Student: The target is the Sel1 domain protein repeat-containing protein from Marinobacter: MQPIRHALKAMALVVLIALVPTTTQAQPADDQTRVARDMIRVLEAYAVYKMGQYDLAFERYMTLAKDGNRQGILNVANMYAAGKGVEQSDTNAFQWYLKLAESGDRFGIEETAKAYRTGTGVQVDTERARYWEQRAEVGS

The starting nanobody is: EVQLVESGGGLVQPGRSLTLSCAASGFTVSGNVMGWYRQAPGKQRELVAAIILDITYYADSVKGRFTISRDNAKNSIYLQMNSLRPEDTALYYCAARDFLTRKSYWGQGTQVTVSS

The predicted pose of the binder on its target:
């Protein structure tokens, strides 16, 4: 599903204003700093998970997931699916897999397709399953 | 008191290798996140490599050239730096992070200069 923020009708003539160079995009150094910080947070959550403190691991992965970190989203979905550190919920697991799929993540796409095919956490929907299955094959 | 002491920096020619060491005291390296950061003049500090349990991470700019390792008996970590380039010139910091409390500890750094 492609959200269209708004149908901004191009009023004719706006192009004439674009003689000024556009502003710069986000700086790579800021992106690399955020990526490094996020990677350390993922490793911390992984260590907590491996030591068996699942409730703390879920909290740490959830913080990452709410910030849009794909590893956080994936692990939150998996922990809901397995009932580790949180009450088991196929419905919540599906919602997080779908969010991951909408970001273009291949694993999220595959899990979302399976969920629609099997009715896991969502009502069976063969047309949506086919849509997501096609998305997974294009990424291969 | 936690202390991280880096060593092994120096001046080397491009294409050569160096091994950095970081000895920890007051902090156990096994079971925690250990890492190497670097900061070139005028640049922000960046994560180069990290290790926890059986997992390692490398920045894209160093993959295939740098290797992080851990020696639990010596309570130390290492950074093997191969095929060094002038852009690897930086002050290299050892960092430790308690995975439960999230408290970070930093060494004072060791300088690596890659130049003809």
């Amino acid at each position: 599903m492609q959200p269209i923020r708004h149908a901004l009708k191009a009023m004719a003539l706006v192009v004439l204003i674009a003689l000024v160079p556009t502003t710069t995009q986000a700086q790579p150094a800021d992106d690399q700093t955020r990526v490094a910080r996020d990677m350390i947070r993922v490793l911390e959550a992984y260590a907590v998970y491996k030591m068996g403190q699942y409730d703390l691991a879920f909290e740490r992965y959830m913080t990452l997931a709410k910030d849009g970190n794909r590893q956080g989203i994936l692990n939150v979905a998996n922990m809901y699916a397995a009932g580790k550190g949180v009450e088991q919920s196929d419905t919540n697991a599906f919602q997080w897999y779908l969010k991951l799929a909408e970001s273009g993540d291949r694993f999220g796409i595959e899990e979302t397709a399976k969920a629609y095919r099997t009715g896991t956490g969502v009502q069976v929907d063969t047309e949506r399953a086919r849509y997501w299955e096609q998305r997974a094959e294009v990424g291969s | 008191e936690v202390q991280l002491v880096e060593s092994g920096g120096g001046l080397v020619q491009p294409g050569r290798s160096l091994t950095l060491s970081c000895a920890a005291s007051g902090f156990t390296v096994s079971g925690n996140v250990m890492g190497w950061y670097r900061q070139a003049p005028g640049k922000q500090r960046e994560l180069v490599a990290a290790i926890i349990l059986d997992i390692t991470y490398y920045a894209d700019s160093v993959k295939g050239r740098f290797t992080i390792s851990r020696d639990n008996a010596k309570n130390s970590i290492y950074l093997q730096m191969n095929s060094l380039r002038p852009e690897d010139t930086a002050l290299y910091y050892c960092a430790a992070r308690d995975f439960l409390t999230r408290k970070s500890y930093w060494g004072q750094g060791t300088q690596v200069t890659v130049s003809s």

Tutor: All structures and binding effects here are predicted, and none are measured.

Student: Numbering each chain sequentially, what does L53T in the binder's CDR2 do?

Tutor: It is predicted to weaken binding. Neither version has a reliable placement on the target, so contacts cannot say why. The start remains the reference, our running best.

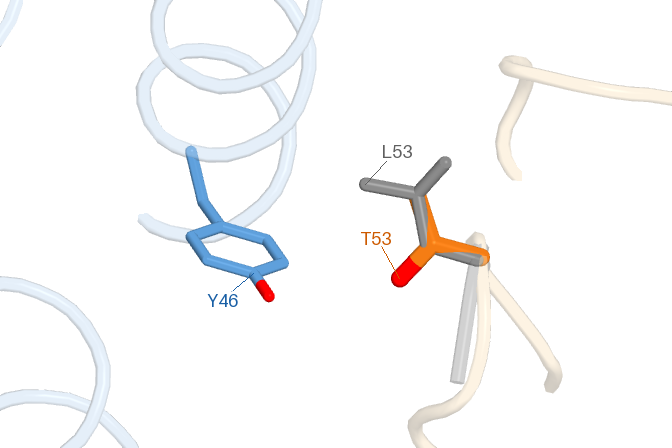
L53T near target Y46, with the old binder overlaid on the new pose (old side chain gray, new orange, target blue). Only one of the repeated predictions is pictured each time, with dashes for its possible hydrogen bonds; only those that persist from model to model count as bonds in the text.

Student: What about F99M in CDR3?

Tutor: Predicted affinity is lower. With either the aromatic ring or the flexible methionine, the binder's position is too uncertain to interpret.

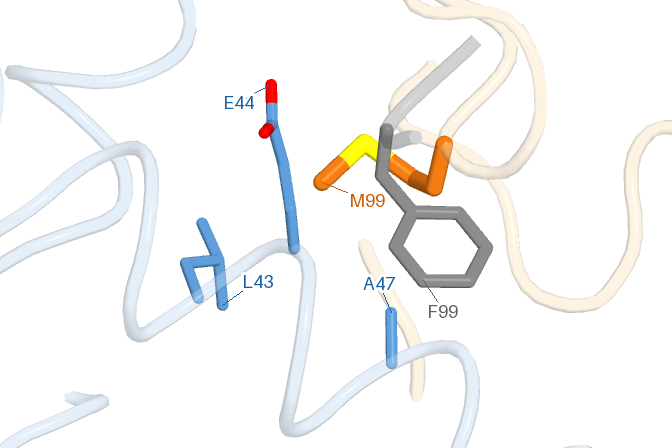
F99M near target L43, E44 and A47, in the new pose.

Student: And D54Y in CDR2?

Tutor: That is a predicted loss. Exchanging an acid for a large aromatic still gives no dependable interface to examine.

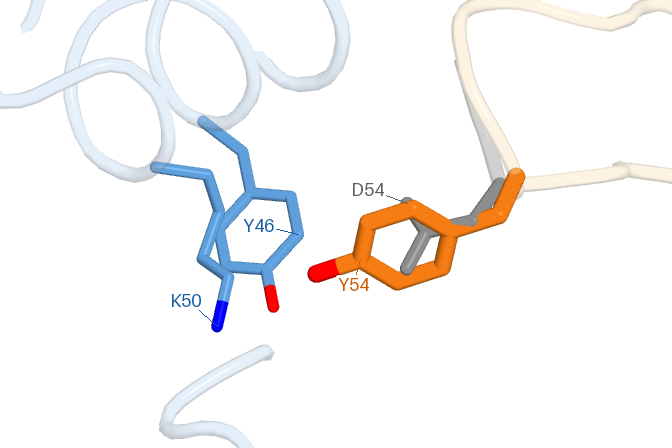
D54Y near target Y46 and K50, in the new pose.

Student: How does Y57F+T101D fare?

Tutor: It is less likely to bind, by the model. CDR2 loses a hydroxyl and CDR3 gains a negative charge, but the docking stays unresolved, and neither edit can be singled out.

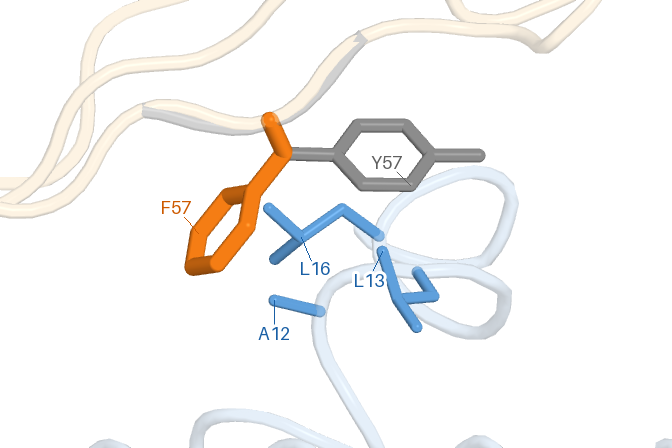
Y57F near target A12, L13 and L16, in the new pose.

Student: What happens with L53D?

Tutor: It brings a large predicted gain and becomes the reference. The binder now adopts a well-defined pose, with D53 forming a salt bridge to target K50. Neither leucine nor threonine can pair with lysine's positive charge, so the carboxylate probably helps anchor CDR2.

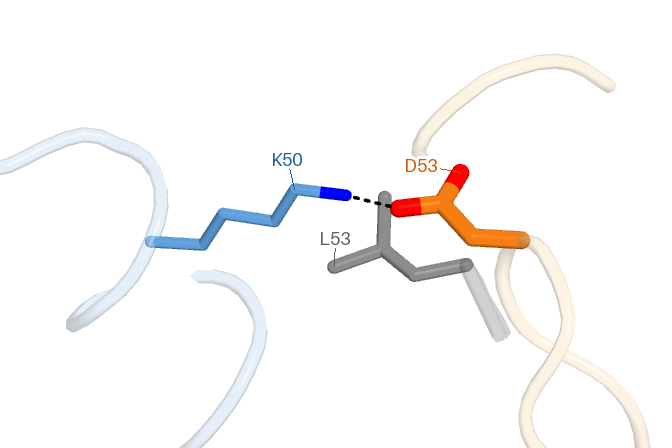
L53D near target K50, in the new pose.

Student: And D53I from there?

Tutor: Predicted binding is sharply reduced, so D53 stays. Isoleucine cannot make the salt bridge to target K50, and the pose becomes uncertain again. All three uncharged residues tried here leave the binder unsettled, which suggests that the charge matters.

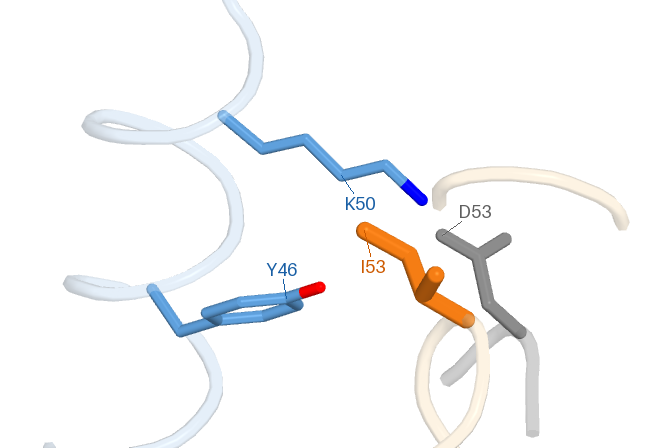
D53I overlaid on the earlier pose, with target Y46 and K50.

Student: What does I55L in CDR2 do?

Tutor: It lowers predicted affinity and is dropped. Both isomers rest against target Y46. Binder R102 also loses its proximity to target R41, but separating like charges should help, so the contacts do not explain this result.

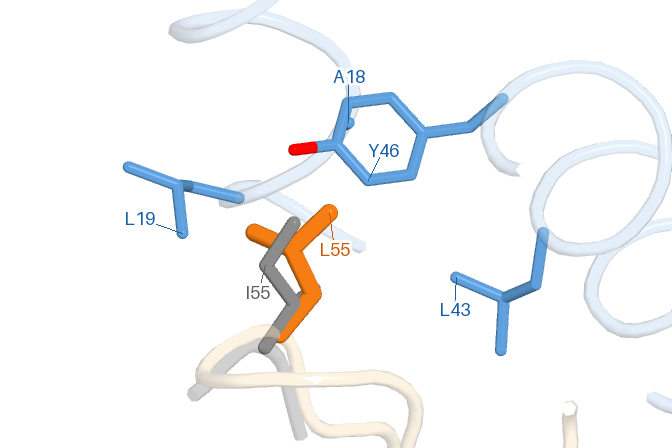
I55L with target A18, L19, L43 and Y46.

Student: How about F99A?

Tutor: This is predicted to strengthen binding, and it joins L53D in the reference. F99 lies against target E44, A47, V48 and M51. Alanine keeps only the E44 packing, along with the backbone hydrogen bond to target R60. The ring may have been too bulky for the loop to sit comfortably, so more contact need not mean a better fit.

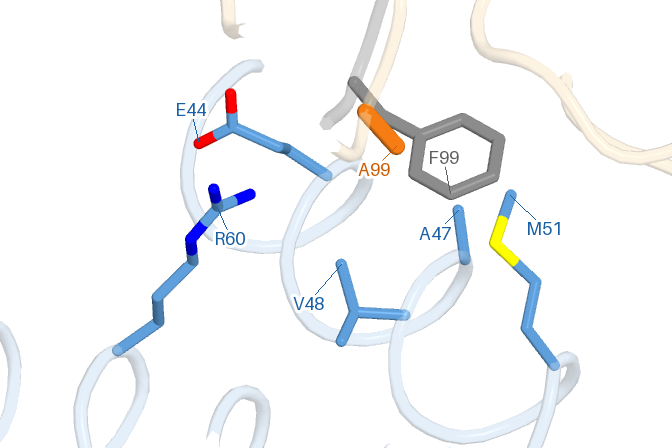
F99A with target E44, A47, V48, M51 and R60.

Student: What comes of I55L+A99G?

Tutor: A predicted loss, leaving the reference as it is. In this reference, I55 touches target I17 and Y46, while leucine reaches only Y46. Glycine keeps the backbone hydrogen bond to target R60 but gives up the E44 packing, and binder R97 gains contact with target I40. Lost packing or a floppier CDR3 could contribute, though the trial does not separate the edits.

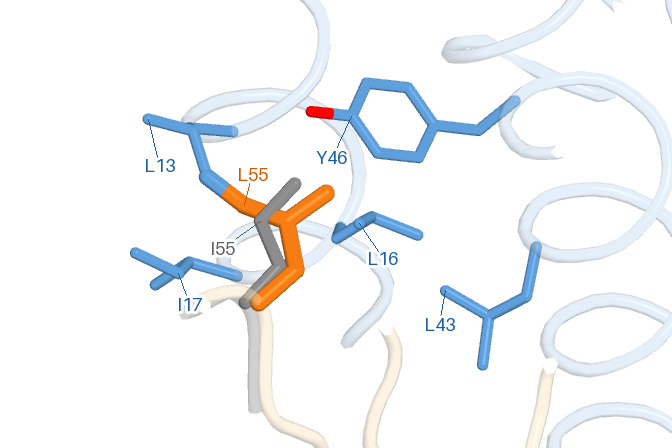
I55L with target L13, L16, I17, L43 and Y46.

Student: And V33N+Y58F?

Tutor: Predicted binding is reduced, and neither edit is kept. V33 in CDR1 sits against target L43, whereas asparagine hydrogen-bonds to the backbone of target K50 in a different pose. Position 58 in CDR2 makes no lasting contact either way. A polar amide may suit the leucine surface poorly, but its effect is not isolated.

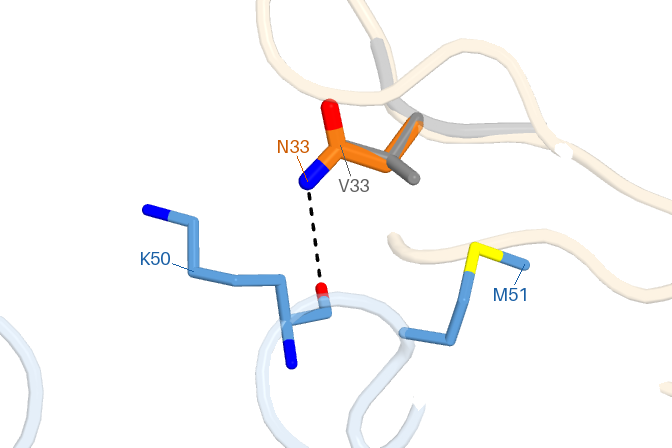
V33N near target K50 and M51, in the new pose.

Student: What does I52A+I55L give?

Tutor: Predicted affinity is higher, and both edits enter the reference. I52 in CDR2 contacts target L43, Y46 and A47, while alanine keeps only L43. L55 now lies against target L43 and Y46, in place of I17 and Y46. Nearby, binder D53 gains packing with target Y46 and K50, and binder D54 gains a hydrogen bond to Y46. Since I55L alone is unfavorable in an earlier reference, a smaller residue at 52 may let the loop settle differently, but I52A is never tried alone.

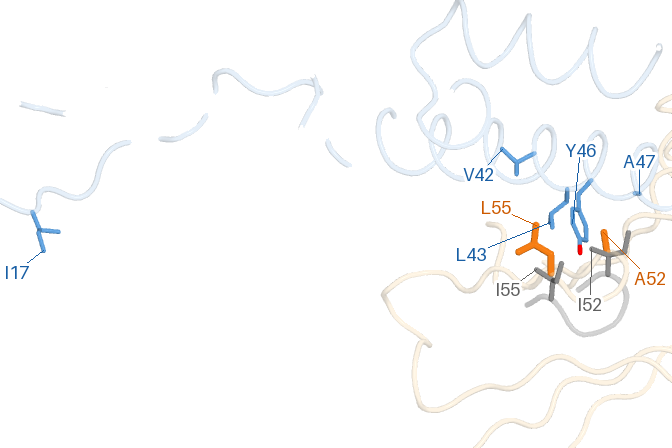
I52A+I55L with target I17, V42, L43, Y46 and A47.

Student: How does V29F+A52G compare?

Tutor: It is far less likely to bind, by the model, and is set aside. Position 29 in CDR1 has no stable target contact before or after. A52 nestles against target L43, while glycine only grazes L43 and Y46. Losing the methyl may loosen CDR2, or phenylalanine may disturb CDR1 from within.

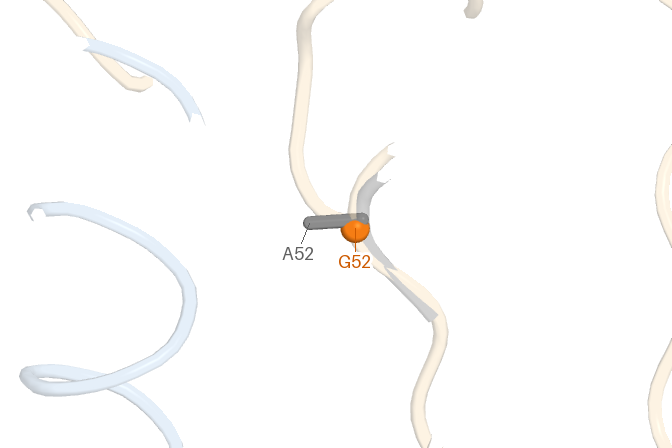
A52G in the new pose, with no target residue near enough to draw.

Student: What about G31F+L55T?

Tutor: The pair is predicted to weaken binding, so the reference stands. Position 31 in CDR1 only brushes target A47 and M51, even as phenylalanine, and threonine at 55 still meets target L43 and Y46. The contacts offer no clear cause, although a smaller, polar residue may cover that hydrophobic patch less well.

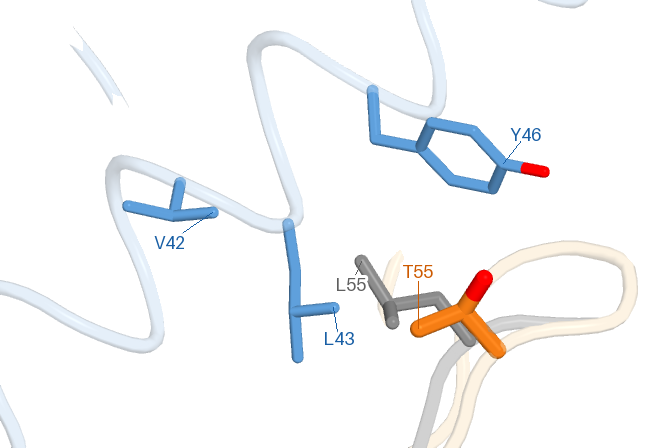
L55T with target V42, L43 and Y46.

Student: And R97E in CDR3?

Tutor: That is a large predicted loss, so R97 stays. The arginine lies against target E44 and forms a salt bridge with it, while the glutamate variant has no reliable placement. Putting one acid opposite another probably turns attraction into repulsion.

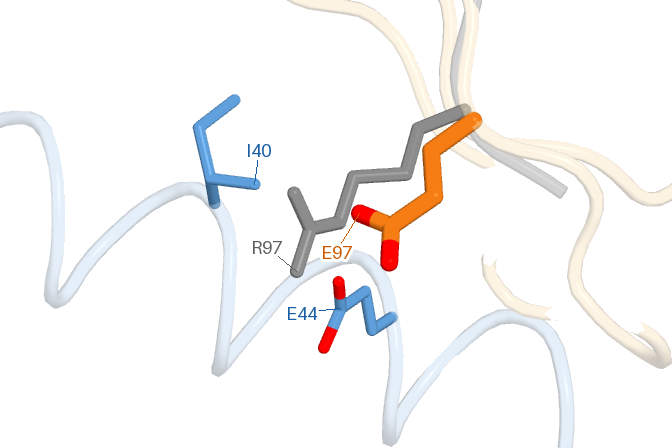
R97E overlaid on the earlier pose, with target I40 and E44.

Student: What is the effect of V33M+A99W?

Tutor: Predicted affinity is much lower, and the pair is discarded. In the reference, V33 fits against target L43 and E44, and A99 makes its backbone hydrogen bond to target R60. With both enlarged, no clear pose remains. Crowding is plausible and fits the earlier preference for alanine over phenylalanine at 99, but either edit could be responsible.

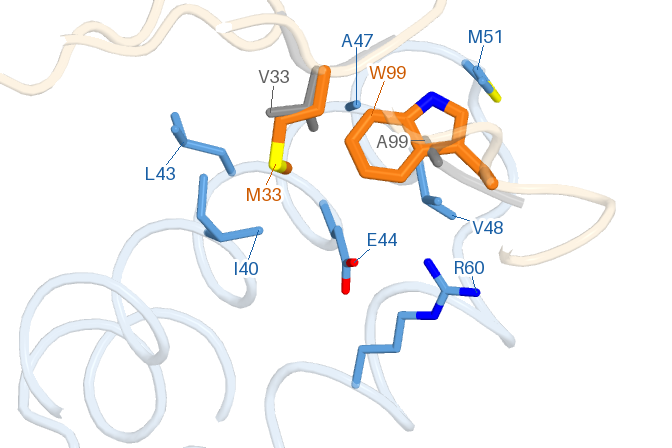
V33M+A99W overlaid on the earlier pose, with target I40, L43, E44, A47, V48, M51 and R60.

Student: How does A50M in CDR2 do?

Tutor: Predicted binding is reduced. Alanine scarcely reaches target I40 and L43, while methionine presses against both and M39. However, binder L47 loses its packing with target I40, and binder D53 loses its packing with target Y46. The longer side chain seems to make its contacts at the expense of others.

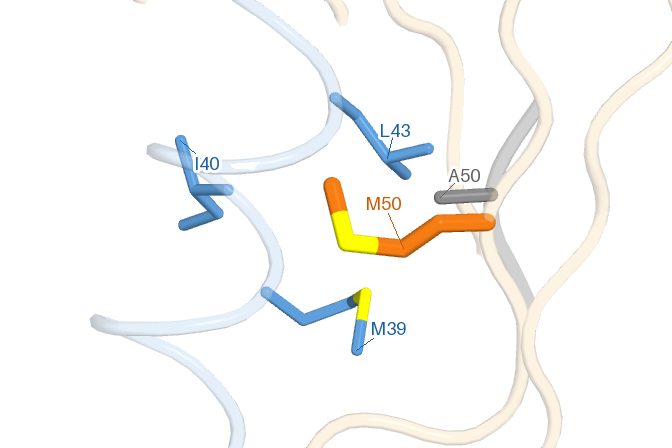
A50M with target M39, I40 and L43.

Student: Which design comes out best overall?

Tutor: The one carrying I52A+L53D+I55L+F99A, with a confidently modelled interface and far higher predicted affinity than the start: EVQLVESGGGLVQPGRSLTLSCAASGFTVSGNVMGWYRQAPGKQRELVAAIADDLTYYADSVKGRFTISRDNAKNSIYLQMNSLRPEDTALYYCAARDALTRKSYWGQGTQVTVSS

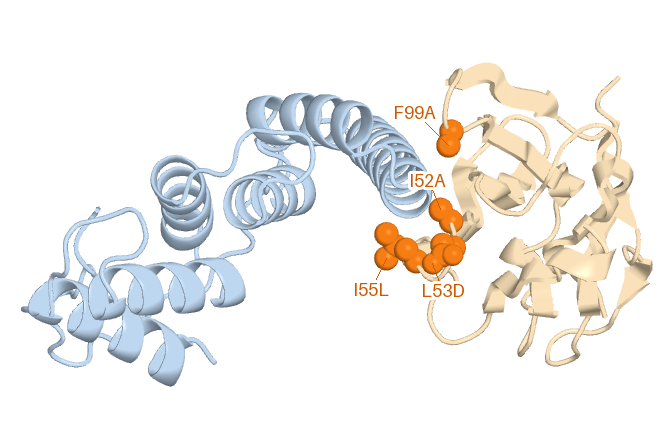
The final complex, with the target pale blue, the binder pale orange and the side chains changed from the start as orange spheres.

Student: So what does this target want from a binder?

Tutor: The predictions favor complementary charges around a largely hydrophobic helical face. The clearest cases are an acid at binder position 53 for target K50 and arginine at 97 for target E44. Binder R102 also pairs with E44, although it sits near the like charge of target R60.

Modest hydrophobic side chains at binder V33, A52 and L55 cover target L43, with L55 also reaching Y46. Binder framework L47 meets target A36 and I40, binder Y57 meets M39, and binder L100 meets M51. Hydrogen bonds link binder D54 to target Y46, and the backbone at binder 99 and 100 to target R60.

The predictions favor alanine at 50 and 99, and disfavor removing the charge at 53 or reversing it at 97. With less certainty, since the edits come in pairs, they also argue against glycine at 52 or 99, polar residues at 33 or 55, and added bulk at 33 and 99 together.